The site on this YkgJ family cysteine cluster protein from Sphingomonadales poses a mixed chemical problem. Its helices expose aliphatic and aromatic side chains among arginines and aspartates, and an adjoining loop offers a similar blend. A binder has to cover the nonpolar surface while leaving the charged groups either paired or in water.

Target sequence: MEMQTEPVPLCVTCGVCCTDAFFRFSTVTPEESARLHALGFPIETENGREIFTHACTQLRGAACNVYEARPATCRKFFCTTLTALGDGAIDRAEADRRVTILKAAVRRVREHLVQGERIWEFRTRIYADPEASPQARLALVSLDMLADRYFKPRDRRFLS

The starting design is an 89-residue minibinder: NRVREKFLEIAEEQEVTFEFDEDEELAKIRIRNPKRFAELLKELKEEFKEYLKEKKRSGEKVTQSDRNFYERLKNLLMVMREHVAELEQ

The two are predicted to dock like this:
């Protein structure tokens, strides 16, 4: 019987960076554009760049449907929890704890969305509205601080 | 910009951490001294406001990133003021 030790990427239990919670869009290189379109990515042009909007259409539960064929930007993205785990700065239990908390924060924000609203649209709406529900604002600010603290690399943070 | 770096220093000093509450199934923020954190954020917001004024006077454009940071600081301060009693325990 083969040894069943597999790398179980933390990401297949998380999936949040592929949702609408962290990013509005991901960029696509010109070289991969046609291939990604054929795979079902909804490629559009914005400000001279090819992009696709989040949530990613290839996300199935927490896993990527096209993992081995991911866009370059996805292959290069490492959230800071994944990096910390890989560097040995935290153990798997701490990484799992961070993911559990993140999913709870995302879930709380989703409770405040209007029908059809993406989290990145909600973010724009709430931050611009001084009369926003205190509960909605708390949920959003909590998510954004958590994301900055444990998940988003420095150049992608909400408070930066 | 120095104000952005100050925010990170303040959050670290206040030992801002996050916990999962299994009973309520929600994320909770823990802050060492929420009242002090709110005071520091208020000072930081005013410092950033002055930075934006100086940027405009020098002829530099206030970027969308600048406006986003300012709006997000304001919202964080509102959260702190509205929830201080919940955070002090």
């Amino acid at each position: 019987m083969e040894m069943q030790t597999e790398p179980v990427p933390l990401c297949v239990t998380c999936g949040v960076c592929c949702t609408d919670a962290f990013f509005r869009f991901s960029t696509v290189t010109p070289e991969e554009s046609a291939r990604l379109h054929a795979l079902g990515f909804p490629i559009e042009t914005e400000n001279g760049r090819e992009i696709f909007t989040h949530a990613c259409t290839q996300l199935r539960g927490a896993a990527c449907n096209v993992y081995e064929a991911r866009p370059a930007t996805c292959r290069k993205f490492f959230c800071t929890t994944l990096t910390a785990l890989g560097d040995g700065a935290i153990d798997r239990a701490e990484a799992d704890r961070r993911v559990t908390i993140l999913k709870a924060a995302v879930r709380r924000v989703r409770e405040h969305l209007v029908q059809g609203e993406r989290i990145w649209e909600f973010r724009t709406r709430i931050y611009a509205d001084p009369e926003a529900s205190p509960q909605a604002r708390l949920a959003l600010v909590s998510l954004d601080m958590l994301a900055d603290r444990y998940f988003k690399p420095r150049d992608r943070r909400f408070l930066s | 910009n120095r104000v952005r770096e100050k925010f990170l220093e303040i959050a670290e000093e206040q030992e801002v951490t996050f916990e999962f509450d299994e009973d309520e199934e929600l994320a909770k923020i823990r802050i060492r001294n929420p009242k002090r954190f709110a005071e520091l954020l208020k000072e930081l917001k005013e410092e950033f406001k002055e930075y934006l004024k100086e940027k405009k006077r020098s002829g530099e454009k206030v970027t969308q990133s600048d406006r986003n940071f300012y709006e997000r600081l304001k919202n964080l301060l509102m959260v702190m003021r509205e929830h201080v009693a919940e955070l002090e325990q």

All structures and binding changes here are computed from modelled complexes, and none is measured. Each mutant is built on and compared with the best design so far, called the reference. Mutations are always in the binder.

## Mutant 1: Asn75→Glu/Glu82→Phe

The Asn75→Glu/Glu82→Phe change is predicted to hurt binding severely. In the binder's third helix, Asn75 hydrogen-bonds to target Arg137 and the Tyr127 backbone, while Glu82 rests against target Pro134. The mutant yields no reliable bound structure, and neither mutation can be singled out as the cause.

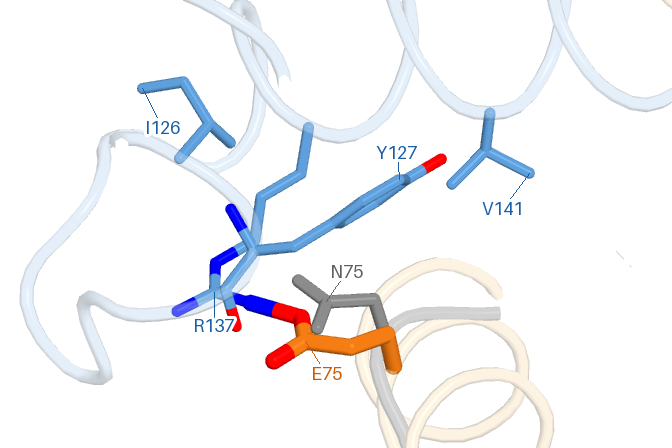
Asn75→Glu beside target Ile126, Tyr127, Arg137 and Val141, with the old side chain gray, the new one orange and target residues blue. Here and below, any dashes link polar atoms that lie close in one sampled model; the text goes by what most predictions agree on, which may be fewer bonds.

## Mutant 2: Phe18→Ile

With Phe18→Ile in place, the binder is predicted to fall far short of the reference. Phe18, on the first strand, nestles among target Ile101, Met145, Leu146, Arg149 and Tyr150, and its backbone hydrogen-bonds to target Arg97. The mutant cannot be placed with confidence, perhaps because a smaller, branched side chain cannot fill the ring's space.

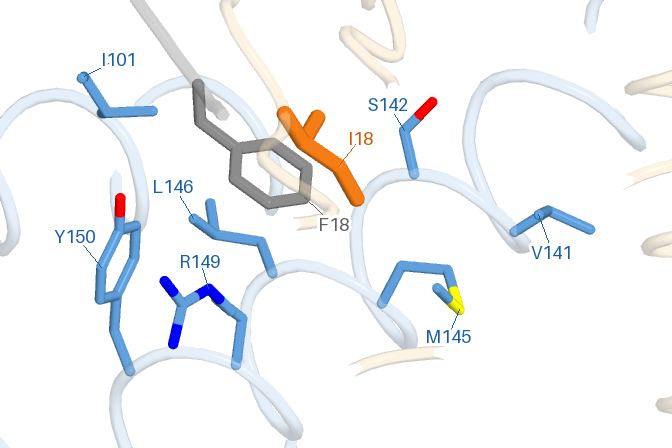
Phe18→Ile among target Ile101, Met145, Leu146, Arg149 and Tyr150.

## Mutant 3: Glu71→Pro

For Glu71→Pro, the prediction is that binding holds. Glu71 only grazes target Tyr127, whereas proline sits against the ring. That contact may offset the strain proline usually brings to a helix. The mutation is not kept.

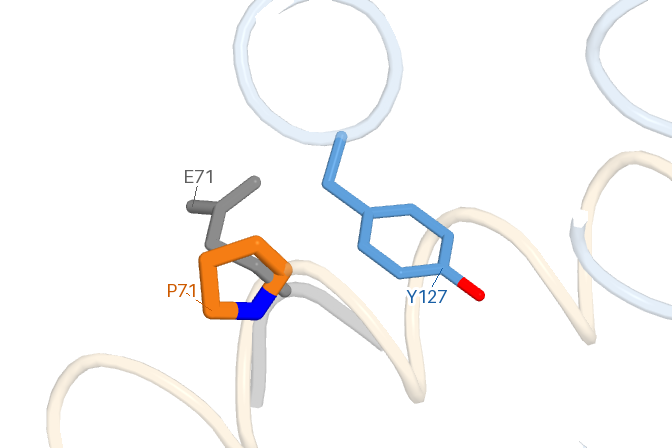
Glu71→Pro next to target Tyr127.

## Mutant 4: His83→Tyr

Compared with the reference, the binder carrying His83→Tyr shows a large loss of predicted affinity. His83, late in the third helix, has no persistent target contact in the starting model, and the mutant has no dependable pose. The contacts leave this loss unexplained.

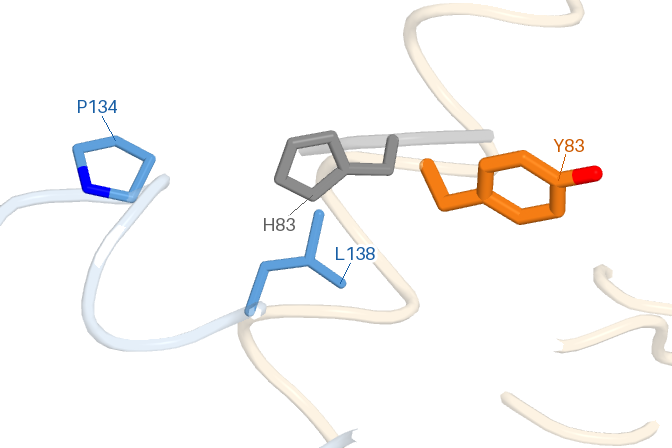
His83→Tyr near target Pro134 and Leu138.

## Mutant 5: Arg4→Met/Asn75→His

The Arg4→Met/Asn75→His change helps predicted binding. In the first helix, Arg4 lies against target Ser160, while Met4 meets target Phe158, a natural partner for a flexible nonpolar chain. His75 retains asparagine's contacts with target Tyr127 and Arg137, although its hydrogen bond to the target backbone moves from Tyr127 to Ile126.

Elsewhere, binder Leu8, Glu25 and Ala27 gain contacts with target Arg157, Arg107 and Ile101, respectively. Binder Phe7 and Phe69 leave target Leu159, and binder Arg72 loses its bond to the target Phe158 backbone. Credit cannot be divided between the mutations, and both pass into the new reference.

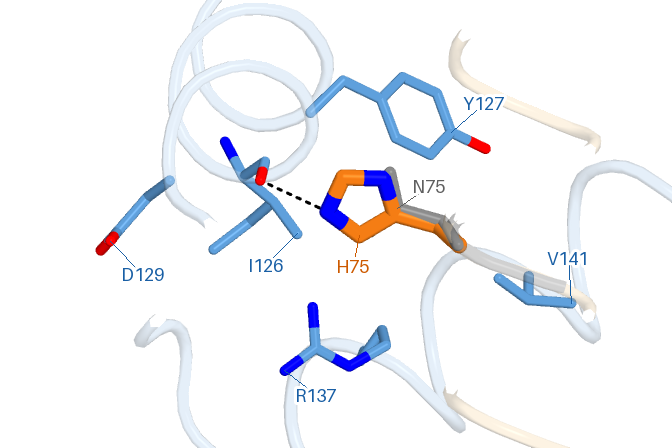
Asn75→His beside target Ile126, Tyr127, Asp129, Arg137 and Val141.

## Mutant 6: Leu26→Val

With Leu26→Val in place, the binder outperforms the reference in the model. Leu26, on the second strand, leans on target Arg108, whereas valine merely brushes target Ala104. Added contact therefore does not explain the gain. Valine's branched side chain favors strand geometry and may steady the binder itself. This mutant becomes the reference.

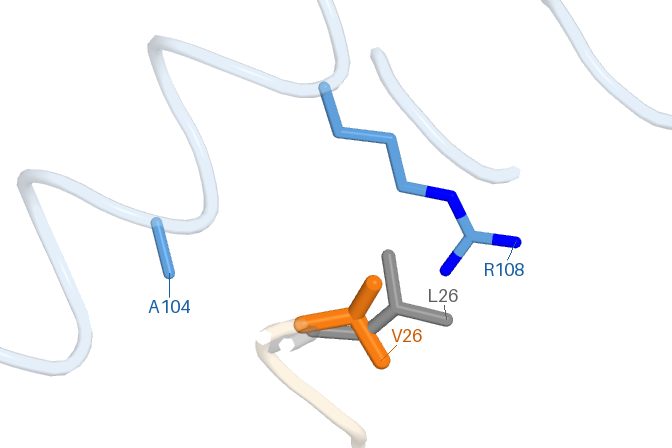
Leu26→Val near target Ala104 and Arg108.

## Mutant 7: Ala27→Ile

For Ala27→Ile, computed binding worsens. Ala27, also on the second strand, fits against target Ile101, Ala104 and Ala105. Isoleucine keeps the alanines but loses Ile101, and new contacts from binder Val16 and Glu71 do not compensate. A methyl group probably suits this close approach to the target helix better.

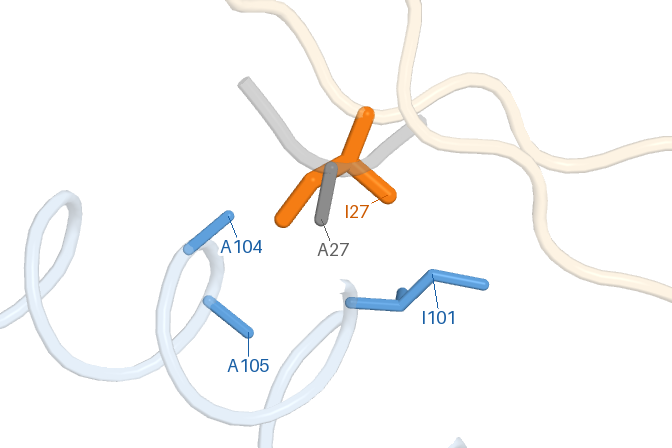
Ala27→Ile facing target Ile101, Ala104 and Ala105.

## Mutant 8: Glu25→Gly/Ala27→Ile

Relative to the reference, the binder carrying Glu25→Gly/Ala27→Ile loses predicted affinity. Position 25 trades glancing contact with target Ala104 and Arg107 for equally faint contact with Arg108. Ile27 now keeps all of alanine's partners and adds target Ser142. Binder Glu12 and Val16 engage target Arg149, but binder Glu5 and Phe20 lose packing against target Arg154 and Thr100, respectively. Adding the glycine does not rescue Ile27.

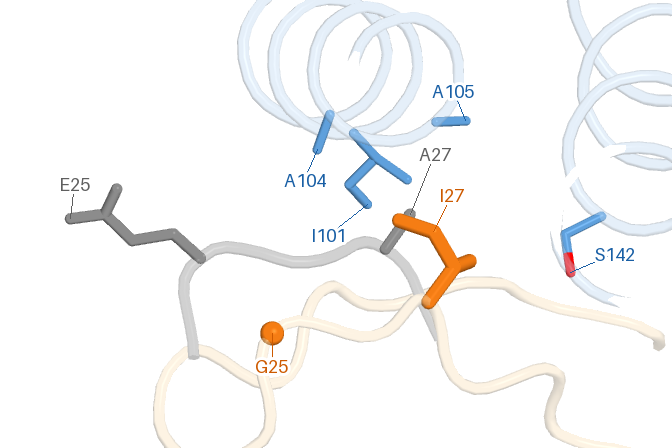
Glu25→Gly/Ala27→Ile with target Ile101, Ala104, Ala105 and Ser142.

## Mutant 9: Glu25→Gly/Arg72→Phe

The Glu25→Gly/Arg72→Phe change sharply weakens modelled binding. In the reference, Arg72 of the third helix touches target Tyr127, Asp144 and Phe158, hydrogen-bonds to the Asp144 backbone and forms a salt bridge with Asp148. The mutant docks differently, with Phe72 on target Leu138, Val141, Ser142 and Met145, and Gly25 just reaching target Arg157 and Phe158. This pair alone cannot show which mutation moves the binder.

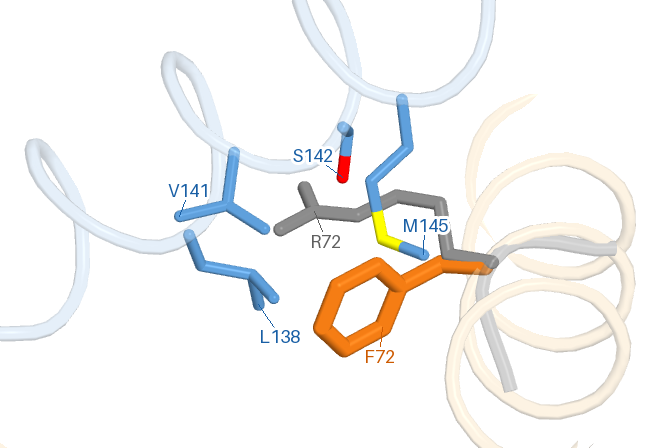
Arg72→Phe with target Leu138, Val141, Ser142 and Met145, the old binder laid onto the new pose.

## Mutant 10: His83→Tyr

With His83→Tyr placed in the current reference, the binder is predicted to underperform by a wide margin. Here His83 contacts target Pro134 and Leu138 and hydrogen-bonds to the Pro134 backbone. Tyrosine holds no lasting contact, and binder Glu5 and Ala27 lose packing against target Arg154 and Ile101, respectively. The larger ring may not fit here, which would also be consistent with mutant 4.

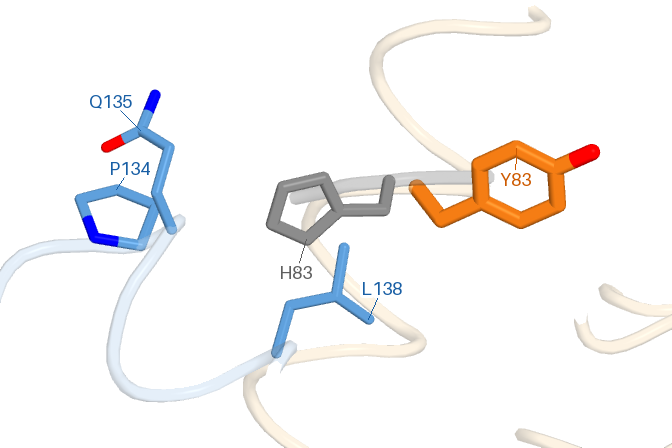
His83→Tyr beside target Pro134, Gln135 and Leu138.

## Mutant 11: Arg72→Phe

For Arg72→Phe alone, predicted binding worsens greatly. The pose changes again, and arginine's polar links to target Asp144 and Asp148 give way to ring contacts with Leu138, Val141, Ser142 and Met145. This mutation is thus sufficient for a loss like that of mutant 9. The charge pairing likely helps set the binder's orientation.

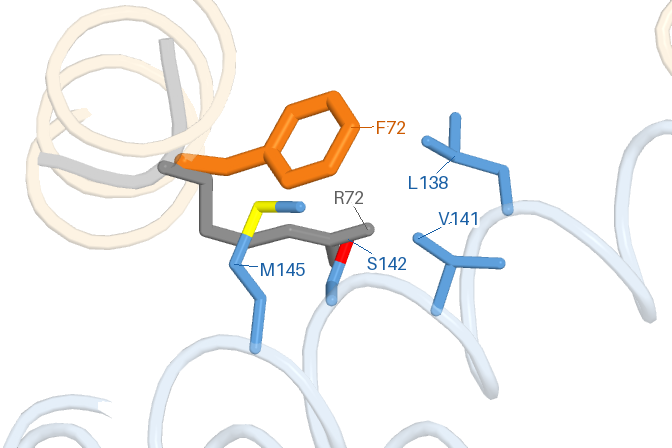
Arg72→Phe against target Leu138, Val141, Ser142 and Met145, with the old binder superposed on the new pose.

## Mutant 12: Ala11→Leu

Compared with the reference, the binder carrying Ala11→Leu shows essentially unchanged predicted affinity. Ala11, in the first helix, makes no consistent target contact, while leucine reaches target Met145 and Arg149. Binder Phe18 already contacts both, so there may be little left to gain. Alanine stays.

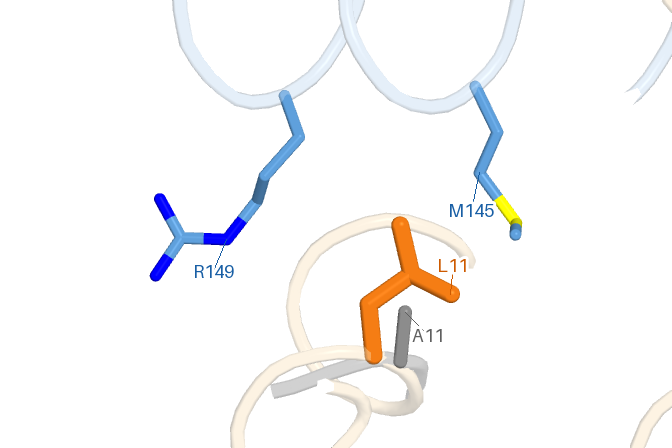
Ala11→Leu next to target Met145 and Arg149.

## Mutant 13: Glu25→Gly

The Glu25→Gly change hurts computed binding. Glu25 only skims target Ala104 and Arg107, whereas the glycine backbone hydrogen-bonds to Arg107. Binder Val26 gains contact with target Arg108, but binder His75 loses its bond to the target Tyr127 backbone. Glycine may loosen the second strand, a cost that could also contribute in mutants 8 and 9.

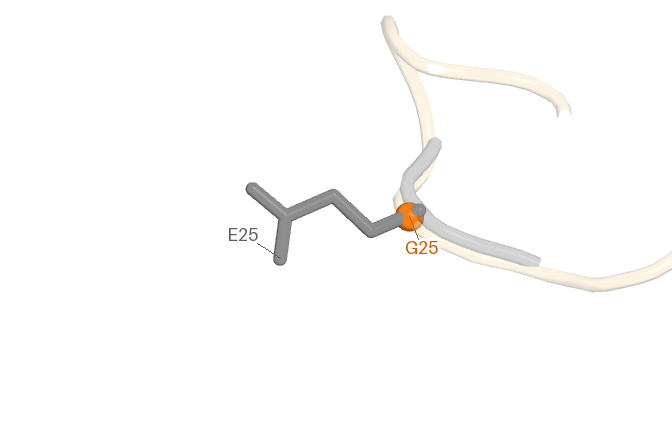
Glu25→Gly, with no target residue close enough to be drawn.

## Mutant 14: Phe20→His

With Phe20→His in place, the binder trails far behind the reference in predicted binding. Phe20, on the first strand, covers target Thr100 and Ala104, but histidine finds no stable partner. The pose shifts, separating binder Met4 from target Phe158 and binder Glu5 from target Arg154. A smaller, more polar ring seems poorly suited to this patch.

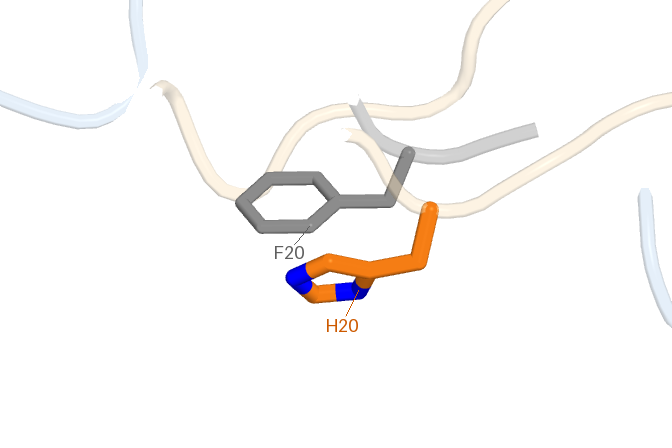
Phe20→His with the old binder laid onto the new pose and no target residue near enough to be drawn.

## Mutant 15: Glu5→Tyr/His75→Ile

For Glu5→Tyr/His75→Ile, binding is expected to stay about level. Tyr5 replaces the salt bridge to target Arg154 with a bond to its backbone, and lies against Arg154, Arg157 and Phe158. Ile75 gives up histidine's hydrogen bonds but still touches target Tyr127 and Arg137 and adds Val141. Elsewhere, binder Asn68 and Glu71 gain target Tyr127, while binder Ala27 loses target Ile101 and Ala104. New packing may balance the losses, though the individual effects are unresolved. Neither mutation is kept.

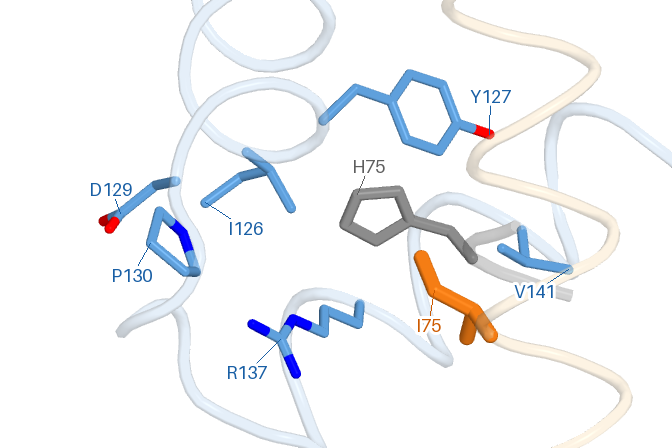
His75→Ile among target Ile126, Tyr127, Asp129, Pro130, Arg137 and Val141.

## Mutant 16: Phe69→Leu

Against the reference, the binder carrying Phe69→Leu shows a steep drop in predicted affinity. Phe69, in the third helix, meets target Phe158, and the leucine version gives no trustworthy complex. The ring may be needed for that aromatic contact or for the binder's own packing.

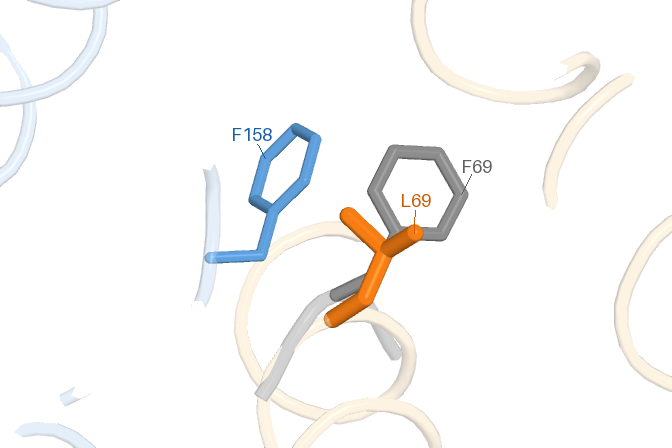
Phe69→Leu beside target Phe158, with the mutant laid onto the earlier design's pose.

## What the predictions favor

The best design is mutant 6, which carries Arg4→Met/Leu26→Val/Asn75→His and is predicted to bind better than the start.

Final sequence: NRVMEKFLEIAEEQEVTFEFDEDEEVAKIRIRNPKRFAELLKELKEEFKEYLKEKKRSGEKVTQSDRNFYERLKHLLMVMREHVAELEQ

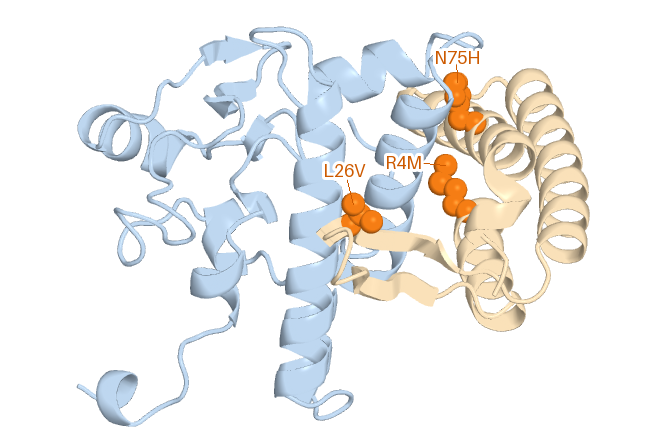
The whole final complex, with the target pale blue, the binder pale orange and side chains that differ from the start as orange spheres.

On the binder's strands, the predictions favor phenylalanine at 18, in the pocket around target Ile101 and Met145, and at 20, over target Thr100 and Ala104. They prefer a small alanine at 27 and valine over leucine at 26.

On the third helix, they favor an aromatic Phe69 against target Phe158, a positive Arg72 near target Asp144 and Asp148, and a compact His83 by target Pro134. Binder Leu76, Met78 and Val79 add nonpolar contact but are untested. Met4 and His75 are favored as a pair, although isoleucine at 75 is tolerated alongside Tyr5.

The predictions argue against shrinking the rings at 18, 20 or 69, replacing Arg72 with a nonpolar ring, adding bulk at 27 or 83, placing glycine at 25, or combining Glu75 with Phe82. Extra contact alone, as at 11 or 71, brings no clear computed gain.